# Tuning a minibinder against shikimate dehydrogenase

Our starting design is a 91-residue minibinder that lays its second and third helices against a largely helical face of shikimate dehydrogenase (NADP(+)) from *Magnetococcus marinus*. Every structure and binding effect here is inferred by computation, and none is observed in an experiment.

Target: MLSKALNINGETGLLAVIGDPVSHSLSPKMHNLALRHCQLNYCYVALPVKPHNLVRAVQGFAAMGMRGFNATIPHKENLLPLMHTLSEEASHIGAVNTVVIDDDGKMTGHNTDAYGFITGLKEAWRSDLSGLTAIMLGSGGAARAILYGLIQAKAARVIIANRTIERAQALIEAMQPYAPNTQLMVAPTQADQLPLESCDLLINTTSMGLKGETIPYIDLARLPHHAFVSDIVYGAHPTPLLRATAQHQLGGQDGLPMLIHQGAKAFELWTGHSMPVELVEHTLRQ

Starting design: MVSELKETADEFREILKEQAENLKKNGNTELALKIIQILVYLFHYVYQYFVEGKSDEEKKEAEKIYEELMKELVESFRKVKKIQDKQKKEN

Predicted complex (target, then binder):
Amino acid sequence: MLSKALNINGETGLLAVIGDPVSHSLSPKMHNLALRHCQLNYCYVALPVKPHNLVRAVQGFAAMGMRGFNATIPHKENLLPLMHTLSEEASHIGAVNTVVIDDDGKMTGHNTDAYGFITGLKEAWRSDLSGLTAIMLGSGGAARAILYGLIQAKAARVIIANRTIERAQALIEAMQPYAPNTQLMVAPTQADQLPLESCDLLINTTSMGLKGETIPYIDLARLPHHAFVSDIVYGAHPTPLLRATAQHQLGGQDGLPMLIHQGAKAFELWTGHSMPVELVEHTLRQ
Amino acid sequence: MVSELKETADEFREILKEQAENLKKNGNTELALKIIQILVYLFHYVYQYFVEGKSDEEKKEAEKIYEELMKELVESFRKVKKIQDKQKKEN
Repeated sequence: MLSKALNINGETGLLAVIGDPVSHSLSPKMHNLALRHCQLNYCYVALPVKPHNLVRAVQGFAAMGMRGFNATIPHKENLLPLMHTLSEEASHIGAVNTVVIDDDGKMTGHNTDAYGFITGLKEAWRSDLSGLTAIMLGSGGAARAILYGLIQAKAARVIIANRTIERAQALIEAMQPYAPNTQLMVAPTQADQLPLESCDLLINTTSMGLKGETIPYIDLARLPHHAFVSDIVYGAHPTPLLRATAQHQLGGQDGLPMLIHQGAKAFELWTGHSMPVELVEHTLRQ
Repeated sequence: MVSELKETADEFREILKEQAENLKKNGNTELALKIIQILVYLFHYVYQYFVEGKSDEEKKEAEKIYEELMKELVESFRKVKKIQDKQKKEN
């Protein structure tokens, strides 16, 4: 019903997600639904920003009195030196996905991705994540936040599987100071090098499966029956990984809960209101 | 123009090296972070100055130079921030 569209006026505040590309983001749909539900006079848009325009864009946001914005690929790291302050999570993760702008134009960088992942995982699987052994595929920006979340949740062991071993080693070095009680290890992406039989949690942090591709070095039959499979990829249909997960009668979760919970945290930071996460999830699944 | 931007980027790299050496000697992570932040903004404005009115081909090469230096500056920022965070915990 078109009468439910946002009622934009001269007092409407602006929120955004920036990326390159960013037009396929679900964040505008999610946040605008939450804004209407909470009766908050903001609108949320996707703003394409090229890497070489990031400084100009950020300065413009401050100058316009914007309340804040999200950032995705490729801006999360490059935002670090542009912030006046960093939350502990953003500093430790080494990336910013959420910026809060105060009335003086001062910017605080946050990272809600670790929170989003862990909250979604606890809802779908189990509330106590301590002591688990995880195998995490990938070593990019999402992997960094997820690894930090697992460390803070007191995972016993995280094995990082990445085609490029050096990138996984660099990620471990970056996170090791925060992981005194979590064993961090690397593995190549080869089936016989991954200890799937001892894996409690298998996490795909890569884009594998986004175009329907399979992950050839993962044989889910080797997972113990209690194992849980998390794929940060999401879409209208289950990924090949999650279809196979269901076929093996394992618990699993796509990336939509992580998206929603990281968004809900950002929403609270900007507005002081709780996002209606159940409503948002039902709407985004349609 | 592109050779001038490359030379300027190399000068910024020398400043970054000097900052790293000074940090080893004095432990002043707050100053190191401020210097890196200044370099990020300053090189951005240098880049904007040098690409004004240039062809799309010249801009494309300048973008590569810009993105390479920015990556180095950001990585240095992360390293100093990690040192700073360790200093706070040991306080």

Binder Val40, Val74 and Phe77 surround target Pro81, while binder Gln37 hydrogen-bonds to the nearby backbone. Binder Tyr41 and His44 cover target Val55, and binder Tyr47, Glu63 and Tyr66 gather around target His52. The starting design is our first running best.

## Trial 1: V74M/K89R

Is predicted binding better or worse with V74M/K89R? Much worse. In the binder's third helix, Val74 touches target Glu77, Asn78 and Pro81, but methionine keeps only Glu77. Binder Arg78 also loses its hydrogen bond to the target Gly94 backbone. Position 89 only grazes the target either way, so a poor fit of the longer methionine seems the likelier cause.

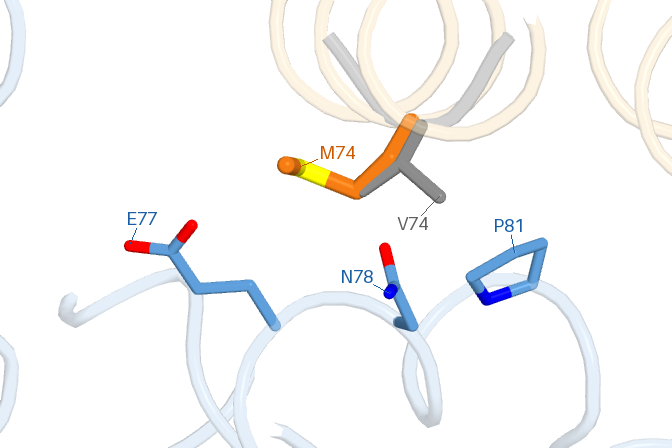
V74M near target Glu77, Asn78 and Pro81, with the old side chain gray, the new one orange and target residues blue. Only one of the repeated predictions is pictured each time, with dashes for its possible hydrogen bonds; some don't hold up in repeat predictions, and the text doesn't count them.

## Trial 2: H44Y/Y66T

True or false: the H44Y/Y66T variant is predicted to bind less tightly than the running best. True. In the second helix, Tyr44 keeps target Val55, adds His52 and hydrogen-bonds to Arg56. But Thr66 gives up the old ring's contact with target His52, and neighboring binder Glu67 leaves target Pro51. Those losses may outweigh the gains.

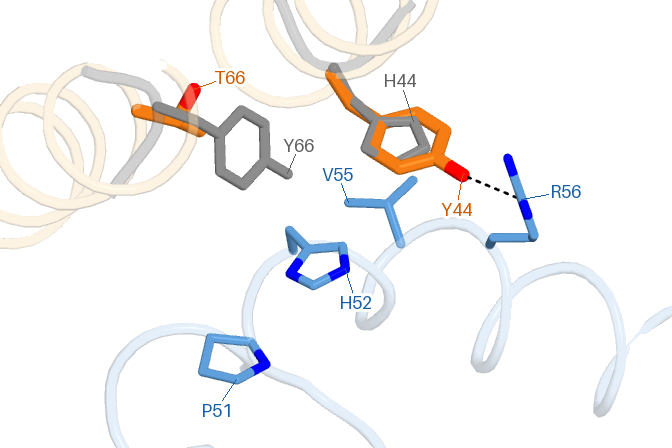
H44Y/Y66T with target Pro51, His52, Val55 and Arg56.

## Trial 3: Y45F/V74I

Should we expect Y45F/V74I to leave binding intact, or change it? The prediction is a large change for the worse. Removing binder Tyr45's hydroxyl removes its hydrogen bond to target Gln59. Ile74 touches the same target residues as valine, though its extra carbon might crowd them. These modest differences do not readily explain so large a drop.

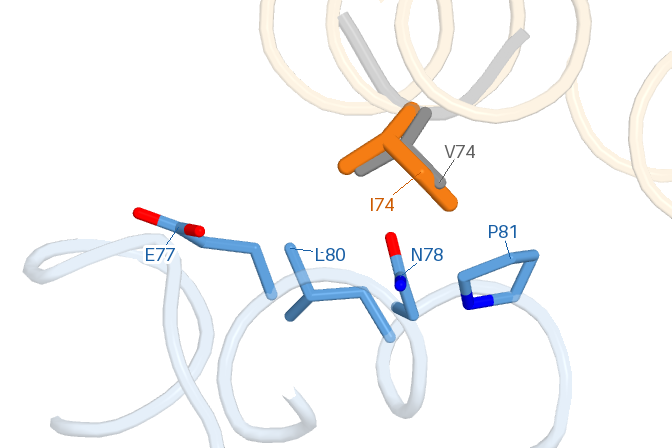
V74I with target Glu77, Asn78, Leu80 and Pro81.

## Trial 4: Y41L/F77N/D85N

Does Y41L/F77N/D85N weaken or strengthen the modelled grip? It weakens it greatly. Leu41 only brushes target Val55 and Leu82, where tyrosine rests firmly, and Asn77 keeps target Pro81 but loses Leu80. Asn85 gains a hydrogen bond to target Ser91, which aspartate only skims. That apparently cannot repay the removal of two rings from nonpolar surface.

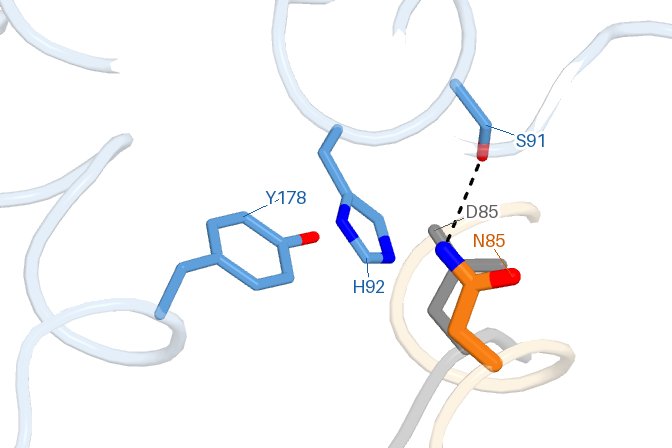
D85N with target Ser91, His92 and Tyr178.

## Trial 5: Y47L/Y66H/F77W

Would you estimate that Y47L/Y66H/F77W improves, impairs or maintains binding? It likely impairs it. Leu47 and His66 hardly reach target His52, which both tyrosines contact. Trp77 retains target Leu80 and Pro81, but binder Gln37 loses part of its hold nearby. Either thinner cover on the histidine or the bulkier ring could be responsible.

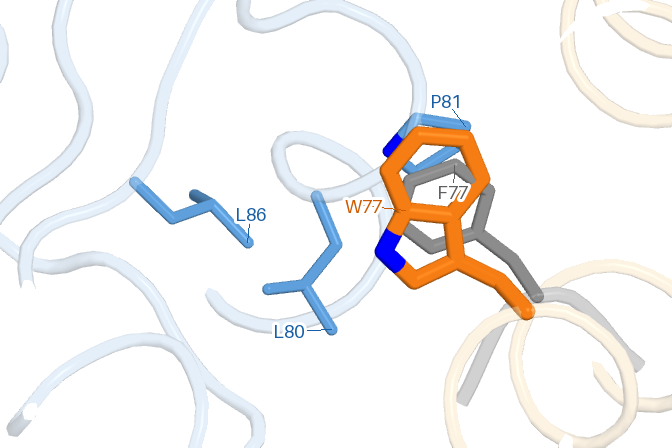
F77W with target Leu80, Pro81 and Leu86.

## Trial 6: V74T/K86L

What does V74T/K86L do to predicted affinity? It raises it. Threonine is about the size of valine, and although it lets go of target Pro81, it adds a hydrogen bond to Asn78. Binder Leu86 settles on target Pro177, where lysine has no steady contact. Both matches make chemical sense, so the credit stays with the pair, which carries forward into the new running best.

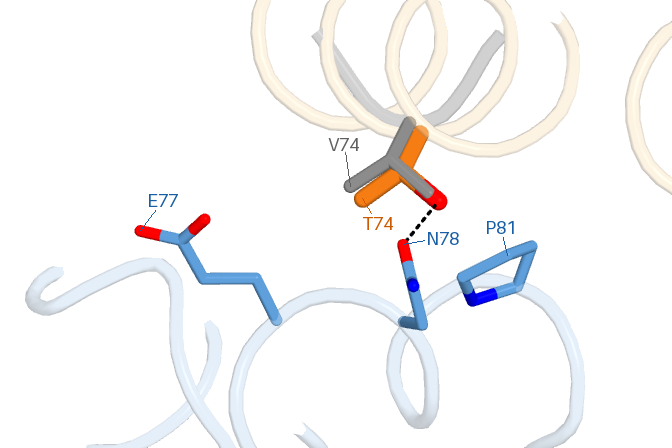
V74T with target Glu77, Asn78 and Pro81.

## Trial 7: T74Y/R78Q/D85T

Does computed binding get better or worse with T74Y/R78Q/D85T? Far worse. Tyr74 abandons target Asn78 and reaches over to hydrogen-bond with Arg144 and the Gly94 backbone. Gln78 loses arginine's bond to that backbone, and Thr85 loses the contacts aspartate now makes with target Ser91 and His92. Once again, a larger residue at 74 accompanies a steep fall, though it is not isolated.

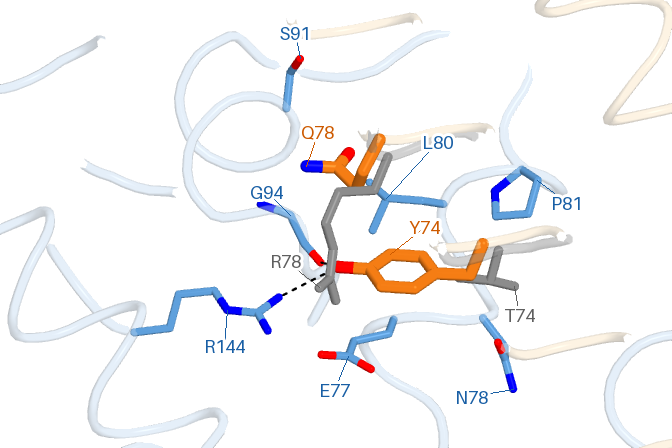
T74Y/R78Q with target Glu77, Asn78, Leu80, Pro81, Ser91, Gly94 and Arg144.

## Trial 8: H44T/F77Y

True or false: H44T/F77Y loosens predicted binding relative to the running best. False; the two are roughly equal. Thr44 still meets target Val55, and Tyr77 still covers target Leu80 and Pro81. Binder Tyr45's bond to target Gln59 disappears without evident cost, casting suspicion on Ile74 in trial 3. The running best stands.

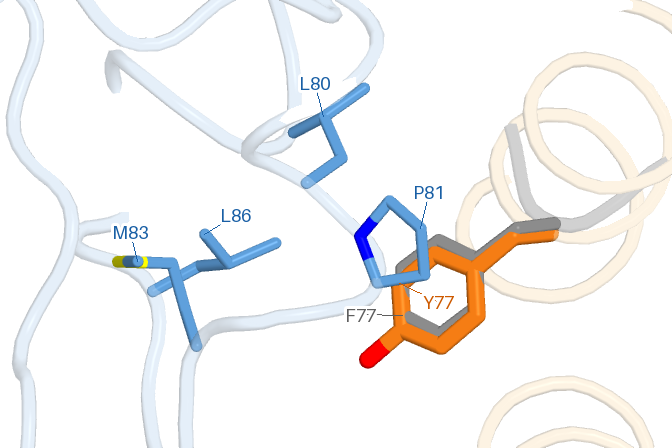
F77Y with target Leu80, Pro81, Met83 and Leu86.

## Trial 9: Q48M/K82E

Should we expect Q48M/K82E to change binding? The model leaves it essentially intact. Met48 lies against target Arg56 and Glu82 against target Pro177, firming up two glancing contacts, while binder Arg78 loses its backbone hydrogen bond. With even a charge reversal tolerated, these look like permissive edge positions. Neither mutation is kept.

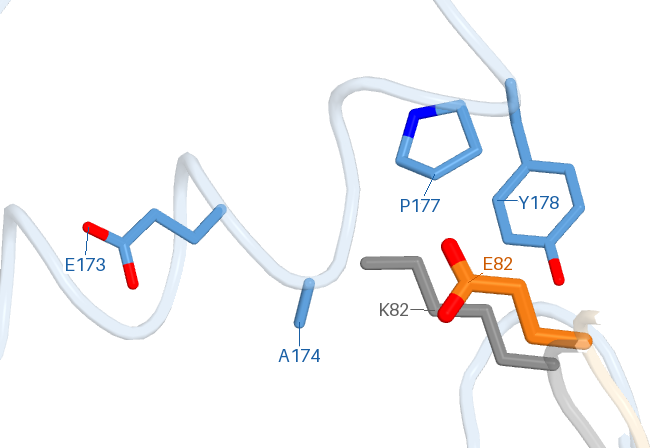
K82E with target Glu173, Ala174, Pro177 and Tyr178.

## Trial 10: V40W/F77E

Does V40W/F77E strengthen or weaken the predicted grip? It weakens it severely, and the variant cannot be placed reliably on the target. Both original residues rest on target Pro81. With no trustworthy new contacts to read, we can only infer that tryptophan crowds this patch, that glutamate puts charge against nonpolar surface, or both.

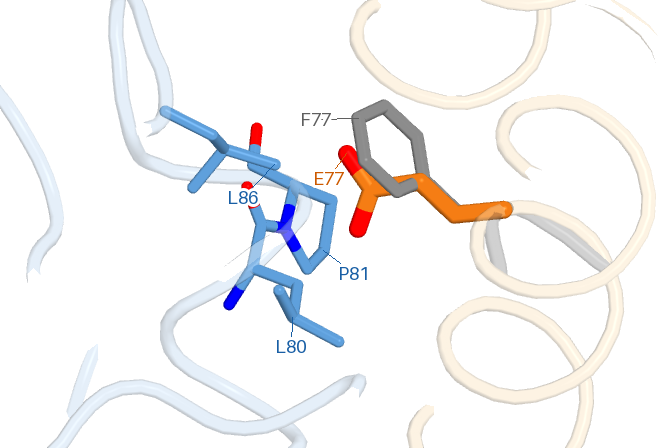
F77E, laid onto the earlier design's pose, with target Leu80, Pro81 and Leu86.

## Trial 11: H44Y/L86I

What is your estimate for H44Y/L86I: improved, impaired or maintained binding? Likely maintained. Tyr44 again adds a hydrogen bond to target Arg56, and isoleucine takes over leucine's contact with target Pro177. The running best stays, but the tolerance of Tyr44 here points toward Y66T as the liability in trial 2.

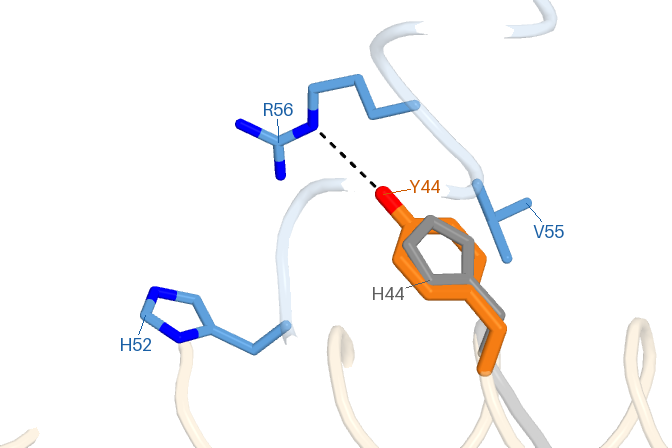
H44Y with target His52, Val55 and Arg56.

## Trial 12: M70Y/R78K/K89L

How does M70Y/R78K/K89L affect computed affinity? It raises it. Where binder Met70 only grazes target Asn78, tyrosine spans Leu54, Val55 and Asn78 and hydrogen-bonds to the Asn78 backbone. Lys78 trades target Gly94 for a salt bridge with Glu77 and contact with Leu80, though it remains near positively charged Arg144. Leu89 swaps a bond to the target Pro177 backbone for contact with Tyr178. Broader nonpolar cover and the charge pairing plausibly both help, and all three mutations enter the running best.

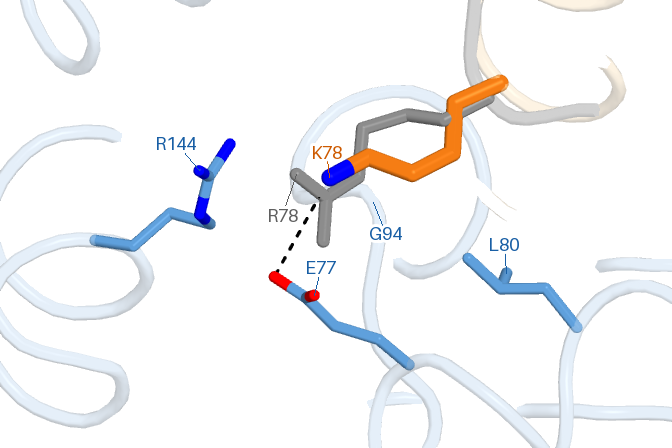
R78K with target Glu77, Leu80, Gly94 and Arg144.

## Trial 13: H44T/K82F/N91Q

Is predicted binding better or worse with H44T/K82F/N91Q? Neither. Thr44 keeps target Val55 but drops Arg56. Phe82 exchanges lysine's bond to the target Glu173 backbone for contact with Ala174, while staying on Pro177. Binder position 91, in the terminal loop, has no steady contact either way. The small trades seem to cancel, and none is kept.

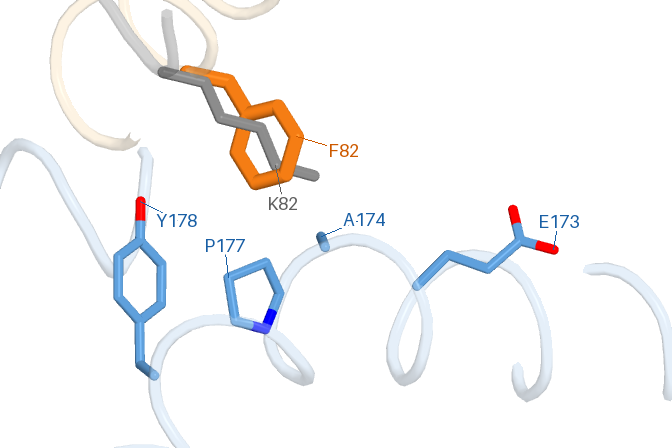
K82F with target Glu173, Ala174, Pro177 and Tyr178.

## Trial 14: Q48F/K71R

True or false: the Q48F/K71R variant is expected to bind less tightly than the running best. False; they are about level. Phe48 keeps glutamine's contact with target Arg56 and adds His52, while Arg71, like lysine, only skims target Asn78. Extra contact at this edge apparently buys little, and the running best holds.

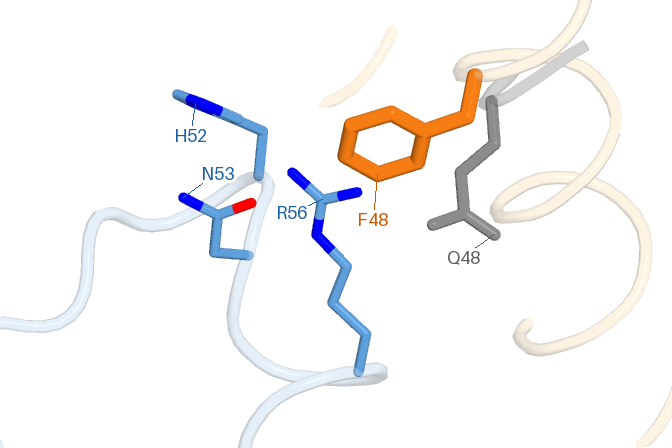
Q48F with target His52, Asn53 and Arg56.

## What this target wants

The overall best comes from trial 12 and carries M70Y/V74T/R78K/K86L/K89L. It has a confidently modelled interface and is predicted to bind better than the start.

Final design: MVSELKETADEFREILKEQAENLKKNGNTELALKIIQILVYLFHYVYQYFVEGKSDEEKKEAEKIYEELYKELTESFKKVKKIQDLQKLEN

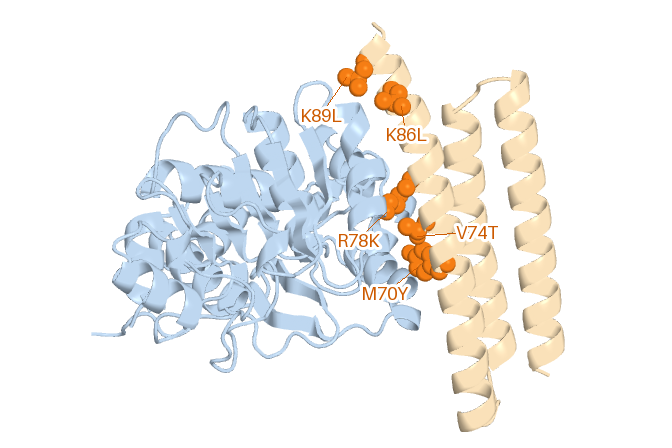
The final complex, with the target pale blue, the binder pale orange and side chains that differ from the start as orange spheres.

Because mutations come in groups, each preference is an inference. The predictions favor a nonpolar core: on the binder, a small Val40 and a phenylalanine or tyrosine at 77 over target Pro81, with Tyr41 on target Val55 and Leu82. They favor keeping binder Tyr47 and Tyr66 around target His52, and Gln37 against the target backbone.

Along the third helix, they favor binder Tyr70 and a compact, hydrogen-bonding Thr74 at target Asn78, Lys78 opposite target Glu77, and aliphatic side chains at 86 and 89 on target Pro177 and Tyr178. Binder positions 44, 48 and 82 accept varied chemistry with little predicted effect.

The changes to avoid, on these predictions, are added bulk at binder 40 or 74, an asparagine or glutamate at 77, and smaller replacements for the tyrosines at 41, 47 and 66.